The target was a bacterial HigA2-like helix-turn-helix domain-containing protein.

Target sequence: MSEENTPIEFIKSSGNVFEDLDLEDAEELLIRAKLGYTVRQILESRHLKQQEIATLLKIKQPEVSNLMKGKYHLFSEGRLFGFLNKLEQKIIIQIAQHRTGEPLQDVTLEK

Starting minibinder sequence: LTRMERVRRLIRRIEATLRIAAIAIKMGSPEALEYRQAVGRLKDILAKLKRKLRRLEATGDDDDDDDDQ

Backbone model:
């Protein structure tokens, strides 16, 4: 595969690659991706084996494999919230007036 | 575009996106985080689209079979 230019017909990233590809539910897909990636990053920082992850999150090893492969859409937002709680993360939900030009839902990670 | 043509086009777009994502991740480009977050879903969509395309081809035609026909 070439390291340089690849002919690409899609529009450059807007910050949501699912939207750039005109996929349905692109905003929700991004939310799950952000939550799931955060779970994965924390698990990787703890250097846990997949069996240990399964025990910690109370899920089966095939689901751990999906999670660590980045298939975050296979987990509901509620399940992802639960994983974050088991990892000692606090979730704060803010509801604000929507303004034109911004997504209806977003996830922001604090330090 | 016909149903099959839409599926083939989307497959091509996702494949191209995955190639760019791999490069961006390897090089640490500004877009790397977005791609790391997205590639698992994109791969899953791609697999589903390829199965859908094989099913459409197996039902007998590459012709226009849009539901509005």
């Amino acid at each position: 595969m070439s390291e340089e230019n690849t002919p690409i017909e899609f529009i450059k990233s807007s910050g949501n690659v699912f939207e750039d590809l005109d996929l349905e539910d692109a905003e929700e897909l991004l939310i799950r991706a952000k939550l799931g990636y955060t779970v994965r990053q924390i698990l990787e920082s703890r250097h846990l084996k997949q069996q240990e992850i399964a025990t910690l999150l109370k899920i089966k090893q095939p689901e751990v494999s999906n999670l660590m492969k980045g298939k975050y859409h296979l987990f509901s937002e509620g399940r992802l919230f639960g994983f974050l709680n088991k990892l000692e993360q606090k979730i704060i939900i803010q509801i604000a007036q929507h303004r034109t030009g911004e997504p209806l839902q977003d996830v922001t990670l604090e330090k | 575009l016909t149903r099959m043509e839409r599926v083939r086009r989307l497959i091509r777009r996702i494949e191209a996106t995955l190639r760019i994502a791999a490069i961006a991740i390897k090089m640490g480009s500004p877009e790397a985080l977005e791609y790391r977050q997205a590639v698992g879903r994109l791969k899953d969509i791609l697999a589903k689209l390829k199965r859908k395309l094989r099913r459409l081809e197996a039902t007998g035609d590459d012709d226009d079979d849009d539901d509005d026909q």

All structures and outcomes described here were computed, and none was confirmed by experiment.

The binder edit I23P was predicted to be damaging relative to the starting design, which remained the reference. I23, in the binder's first helix, had no persistent contact with the target, yet the mutant could not be placed on it reliably. Proline lacks a backbone amide hydrogen and may have disturbed the helix itself.

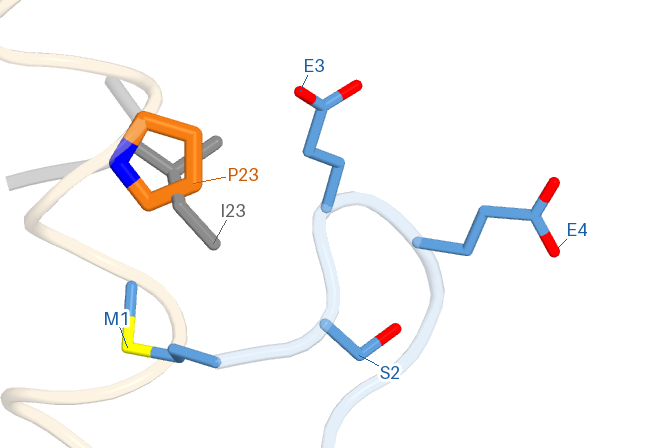
I23P overlaid on the reference pose, with the old side chain gray, the new one orange, and target M1, S2, E3 and E4 blue. Only one of the repeated predictions is pictured each time, with dashes for its possible hydrogen bonds; some don't hold up in repeat predictions, and the text doesn't count them.

R13L with I45T was computed to be highly unfavorable, leaving the binding mode uncertain. Binder R13 had hydrogen-bonded to the backbone of target D20, rested against L21 and formed a salt bridge with D22, while binder I45 only grazed target L23. Leucine cannot make arginine's polar contacts, a plausible cause, although the two edits were not separated.

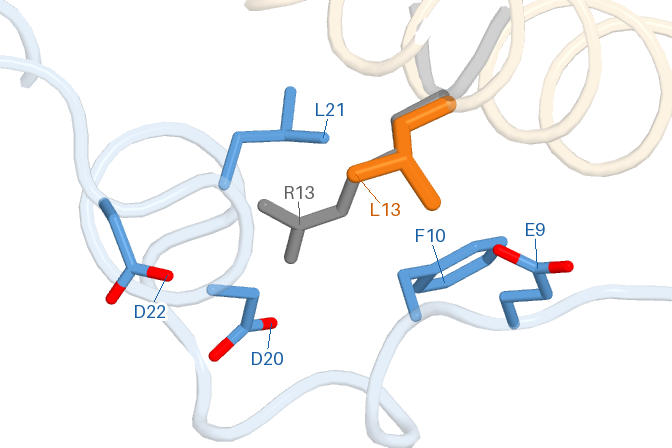
R13L overlaid on the reference pose, beside target D20, L21 and D22.

The mutant carrying Q37W and A38M was expected to be a much weaker binder, and it had no dependable placement. In the binder's second helix, Q37 had lain against target A33, K34 and Y37, and A38 against target F18. Both replacements added bulk, perhaps more than these closely fitted sites could hold.

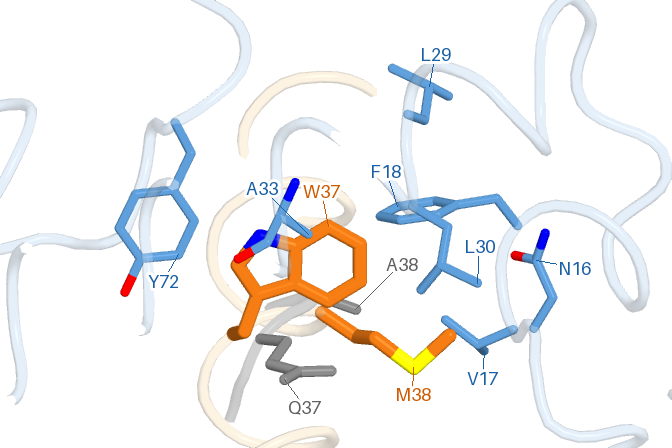
Q37W and A38M overlaid on the reference pose, near target F18, L29 and A33.

Combining G40D with I45W was predicted to be severely damaging. Binder G40 had lightly brushed target K69 and G70, and binder I45 lay at the margin of target L23. Tryptophan's bulk or aspartate's charge might have been a poor fit along the second helix, but no credible complex emerged to show it.

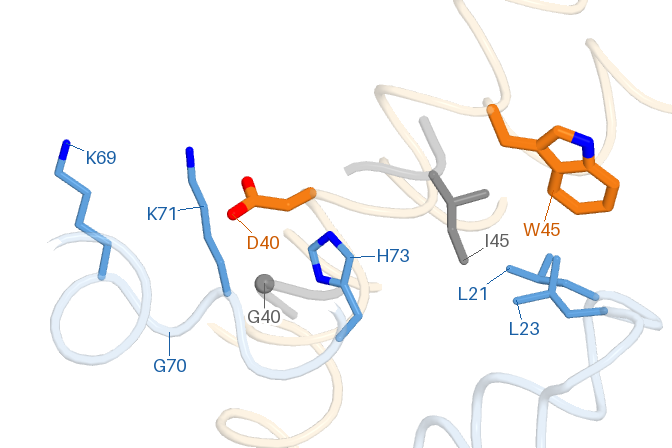
G40D and I45W with target L21, L23, K69, G70 and H73.

E34M together with A38K was computed to be strongly unfavorable, with no well-defined complex. Binder E34 had touched target G15 and hydrogen-bonded to target S13 and the backbone of N16 and V17. Methionine is a poor substitute in such bonds, and lysine at binder position 38 would have put a long, charged chain where a methyl group met target F18.

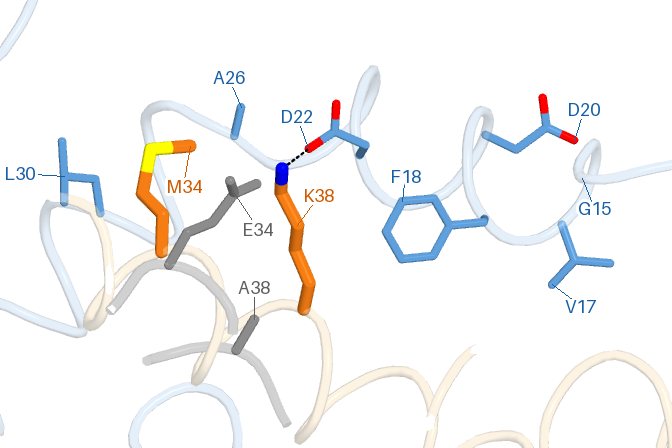
E34M and A38K with target G15, V17, F18 and D20.

Pairing R19M with L42V gave what was expected to be a far weaker binder, of uncertain orientation. Binder R19 had no lasting target contact, whereas L42 sat against target V17 and F18. The shorter valine may have fallen short of that hydrophobic patch, though an effect of R19M could not be excluded.

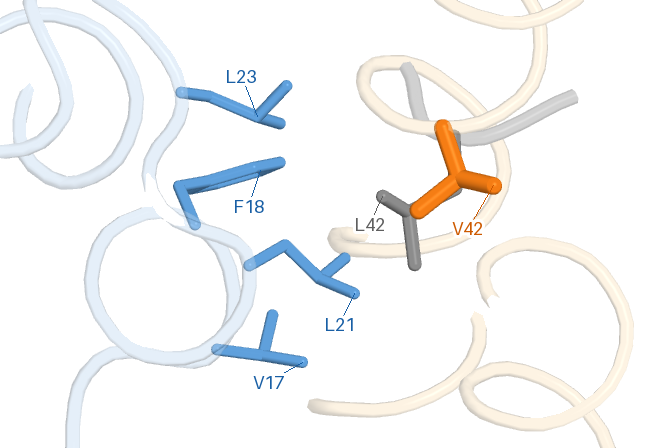
L42V overlaid on the reference pose, near target V17, F18, L21 and L23.

The T17V and E34S mutant was computed to be unfavorable and could not be positioned with confidence. Binder T17 had only skimmed target F10, V17 and L21. Serine at binder position 34 remained polar but was possibly too short for the hydrogen bonds that glutamate had made.

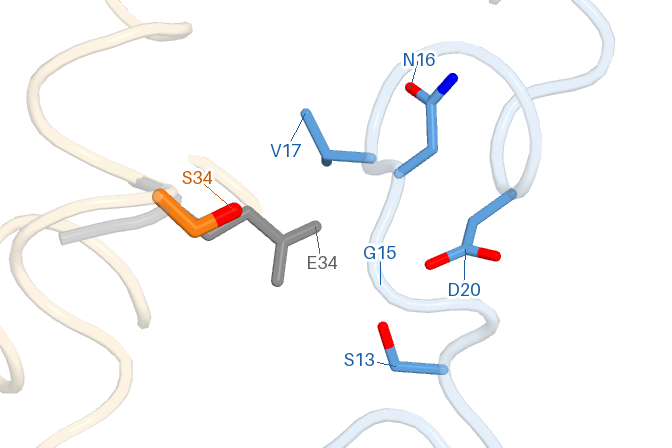
E34S with target S13, G15, N16, V17 and D20.

A16F with G40Q was predicted to be highly damaging. Binder A16, in the first helix, had no consistent partner on the target, and binder G40 had just reached target K69 and G70. Both edits enlarged very small residues, but the mutant settled into no reliable arrangement, and the contacts did not explain the loss.

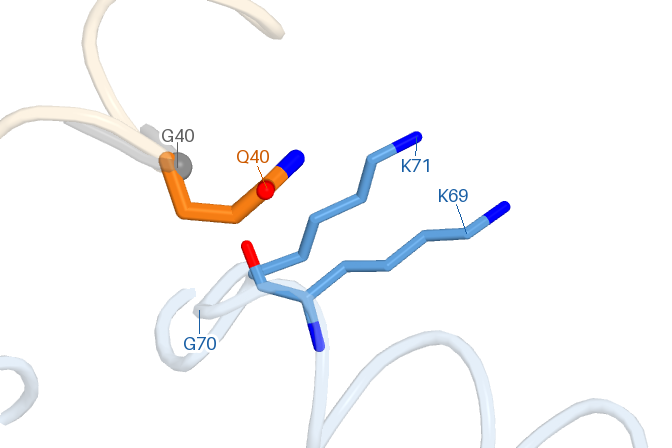
G40Q overlaid on the reference pose, beside target K69, G70 and K71.

E15Q with E34Q was predicted to be advantageous, and this mutant became the reference. Binder position 15 had no regular target contact before or after. Binder Q34 kept the contact with target G15 and the hydrogen bond to the V17 backbone, while those to S13 and N16 were absent. Glutamine preserves glutamate's reach without its charge, so relief of repulsion from target D20 may have outweighed the lost bonds, although E34Q was not tested alone.

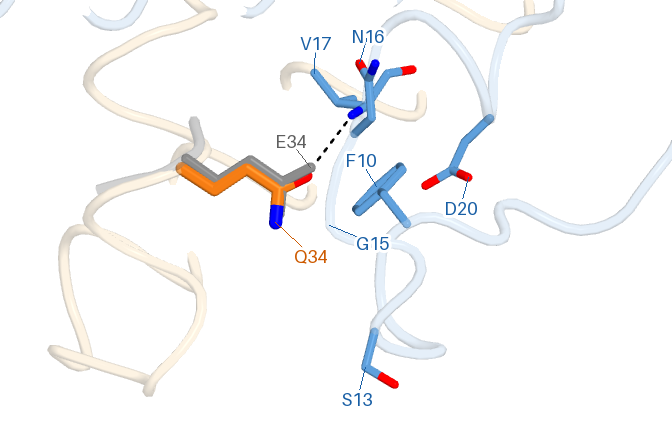
E34Q with target S13, G15, N16, V17 and D20.

Adding R36K and G40Y, both in the second helix, was computed to be favorable, and both edits passed into the reference. Binder K36 lay against target Y37 just as arginine had. Where glycine had made only glancing contact, binder Y40 rested on target R40 and K69 and hydrogen-bonded to R40. Elsewhere, binder K48 gained a hydrogen bond to target H73 as binder D44 lost its hold on that residue, and binder Q37 parted from target A33. The surface covered by the tyrosine could have contributed, but the gain belonged to the pair.

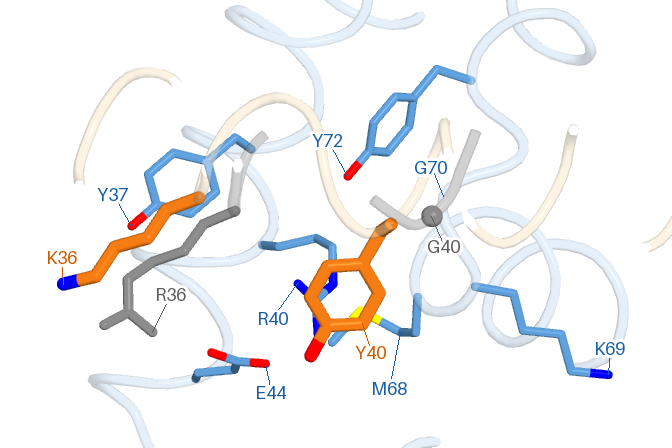
G40Y and R36K with target Y37, R40, K69 and G70.

The single edit R41I yielded what was expected to be a stronger binder, which replaced the reference. Binder R41, in the second helix, had contacted target F18 and H73 and hydrogen-bonded to H73. Isoleucine gave up that bond but still touched both residues, and it also reached target A33 and Y72. This largely aromatic and nonpolar pocket apparently suited a compact, branched side chain better than a long, charged one. Around it, binder Q37 regained target A33, binder Y40 met target G70, and the hydrogen bond to target H73 passed back from binder K48 to D44.

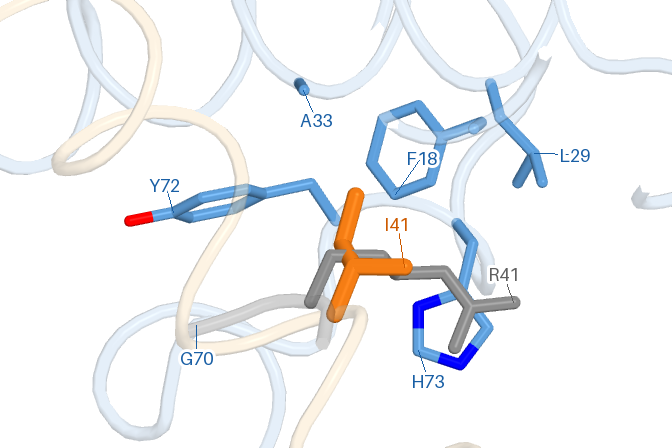
R41I with target F18, A33, Y72 and H73.

R13W was predicted to be severely damaging, and the mutant's position on the target was unresolved. In the reference, binder R13 hydrogen-bonded to the backbone of target D20 and L21, lay along L21 and paired with the charge of D22. Tryptophan offers ample surface but is rigid and neutral. Because the edit was made alone, it tied the loss to position 13 and suggested that this acidic stretch of the target needed arginine's charge and hydrogen bond donors.

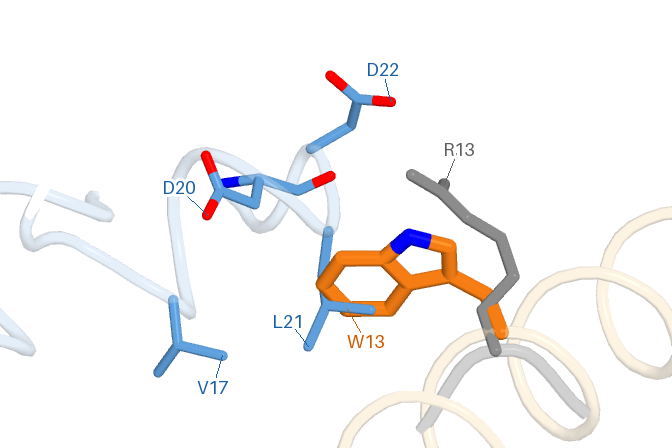
R13W overlaid on the reference pose, near target V17, D20, L21 and D22.

Q37R was predicted to be tolerated, with little net change, and the reference stayed as it was. Like glutamine, arginine at binder position 37 lay across target A33, K34 and Y37, but it brought a positive charge close to that of K34. Binder Y40 lost its contact with target R40, and binder D44 lost its contact and salt bridge with target K71. The preserved packing may have mattered more than these changes.

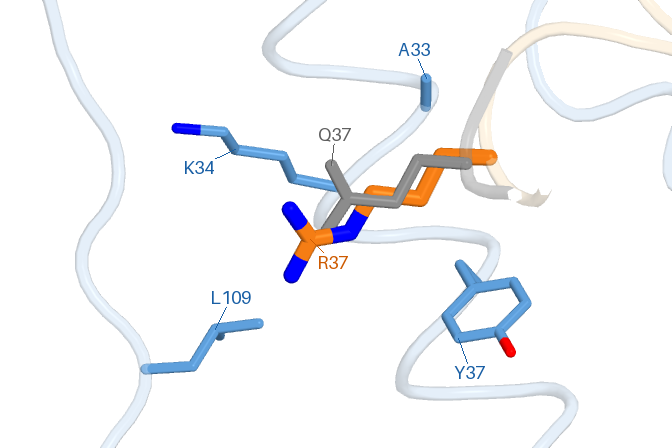
Q37R with target A33, K34 and Y37.

Q37R combined with Y40G was computed to be favorable, and this mutant became the reference. Binder R37 again covered target A33, K34 and Y37, despite the nearby like charge. The return to glycine at binder position 40 traded the tyrosine's contacts with target R40 and G70 for a light touch on K69, G70 and K71. The backbone of binder I41 now hydrogen-bonded to that of target G70, and binder L42 shifted from target V17 to L21. Since Q37R alone had been neutral, the gain pointed to Y40G, at least alongside R37. Removing the ring may have let the two backbones approach, and the earlier gain with tyrosine may have depended on different neighbors or on R36K.

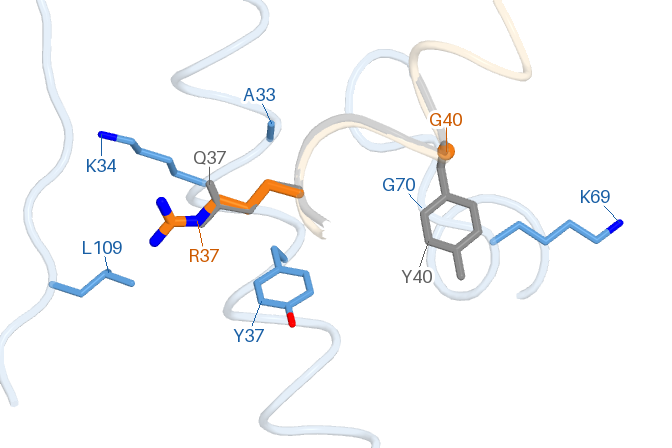
Q37R and Y40G, with the previous binder overlaid on the new pose, near target A33, K34, Y37, K69 and G70.

The mutant with R13K and I41L was expected to be a much weaker binder. Lysine kept the positive charge at binder position 13 but only grazed target L21 and D22, without arginine's backbone hydrogen bonds or salt bridge. Binder L41 retained target F18, H73 and the backbone bond to G70, but touched L29 in place of A33 and Y72. Both edits were chemically conservative, and either could have contributed, although the lost polar contacts fitted the poor outcomes of the other mutants lacking R13.

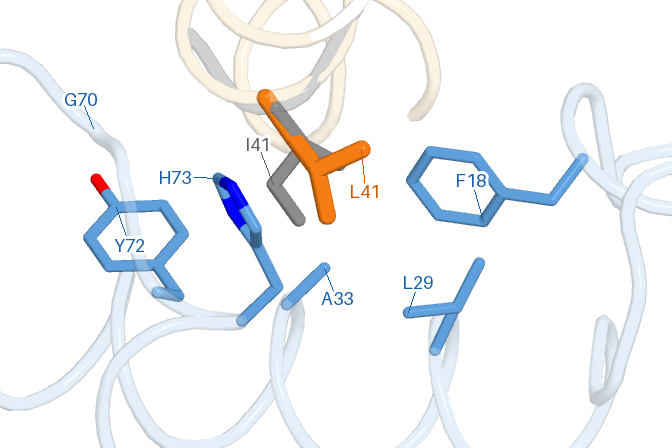
I41L with target F18, L29, A33, Y72 and H73.

I14M together with Y35M was computed to be roughly neutral and was not carried forward. Binder M14, in the first helix, met target L21 as isoleucine had. In the second helix, M35 settled against target V17, which tyrosine had only skimmed, while binder L42 moved from target L21 back to V17. These changes seemed to redistribute hydrophobic contact without improving it.

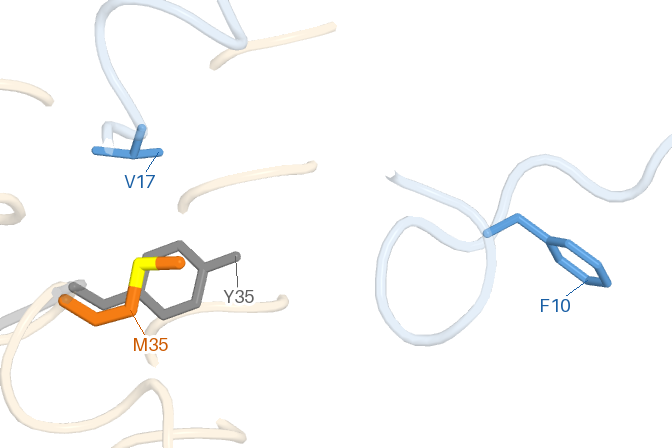
Y35M with target F10 and V17.

I20M was predicted to be tolerated but brought no benefit, so the reference was retained. Binder I20, in the first helix, had only a marginal contact with target F10, and methionine made no sustained contact at all. The position probably lay too far toward the edge of the interface for this exchange to matter.

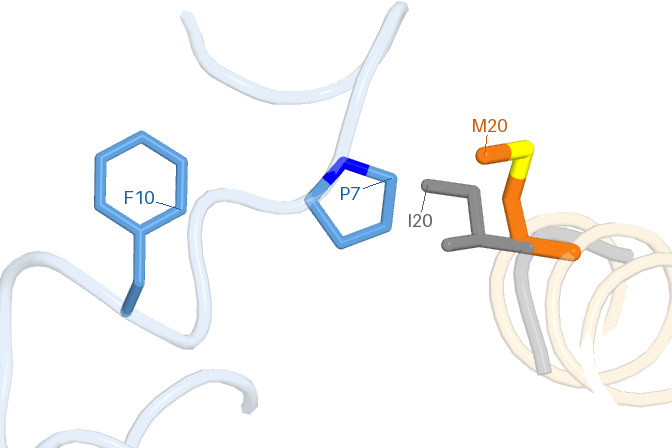
I20M with target P7 and F10.

R37Q with I41T was expected to bind about as well as the reference, which stayed unchanged. Glutamine at binder position 37 kept the contacts with target A33, K34 and Y37 and removed the like charge beside K34. Binder T41 lost target A33 and Y72 but held F18, H73 and the backbone bond to G70, and it added hydrogen bonds to H73 and the G70 backbone. Threonine branches at the same carbon as isoleucine, and its polar bonds, or the relief of repulsion, may have offset the smaller nonpolar surface.

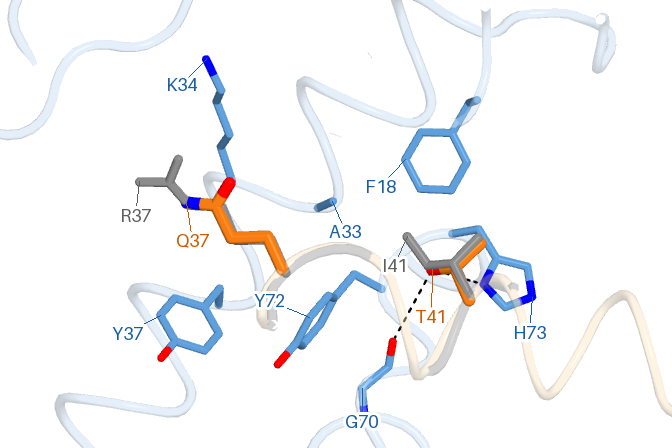
I41T and R37Q with target F18, A33, K34, Y37, G70 and H73.

M27D was computed to have essentially no effect and was not adopted. Neither methionine nor aspartate at this position in the binder's first helix made a lasting contact with the target, which presumably explained why a new charge was accepted.

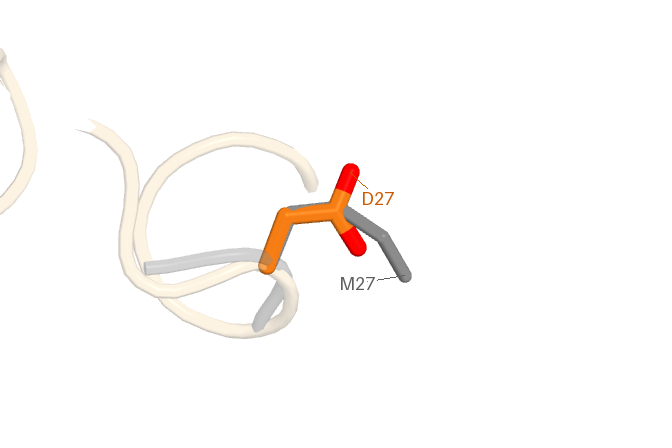
M27D, with the previous binder overlaid on the new pose and no target residue near enough to be drawn.

The best design overall was the reference established by Q37R with Y40G. It differed from the start by E15Q, E34Q, R36K, Q37R and R41I, with position 40 back at glycine. It was expected to be a far stronger binder than the starting design, and its interface was predicted with confidence.

Final sequence: LTRMERVRRLIRRIQATLRIAAIAIKMGSPEALQYKRAVGILKDILAKLKRKLRRLEATGDDDDDDDDQ

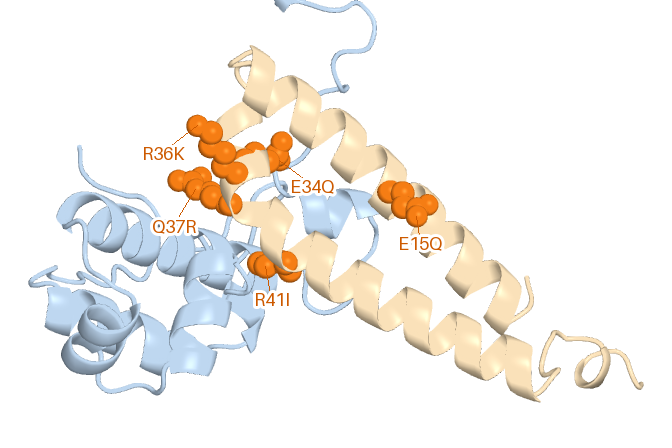
The final complex, with the target pale blue, the binder pale orange and the side chains that differ from the start as orange spheres.

For this target, the predictions favored a binder that covered the hydrophobic patch around target F18 and L21 and secured its edges with polar contacts. In the binder's first helix, they favored arginine at position 13 to engage the backbone of target D20 and L21 and the charge of D22, with nonpolar L10 and I14 against target L23 and L21. In the second helix, the preferred arrangement set a small A38, a branched I41 and L42 around target F18. Neutral glutamine at binder position 34 suited the target backbone near G15 and N16, binder L33 and K36 covered target Y37, and either arginine or glutamine at binder position 37 could span target A33, K34 and Y37. Alongside R37 and I41, glycine was preferred to tyrosine at binder position 40, while binder D44 paired with target K71 and H73.

The predictions argued against replacing binder R13 and against proline within the first helix. On the less certain evidence of paired edits, they also disfavored large residues at binder position 38, serine or methionine at 34, tryptophan at 37, aspartate or glutamine at 40, leucine at 41, valine at 42, and threonine or tryptophan at 45. The peripheral binder positions 20 and 27 accepted the changes tried.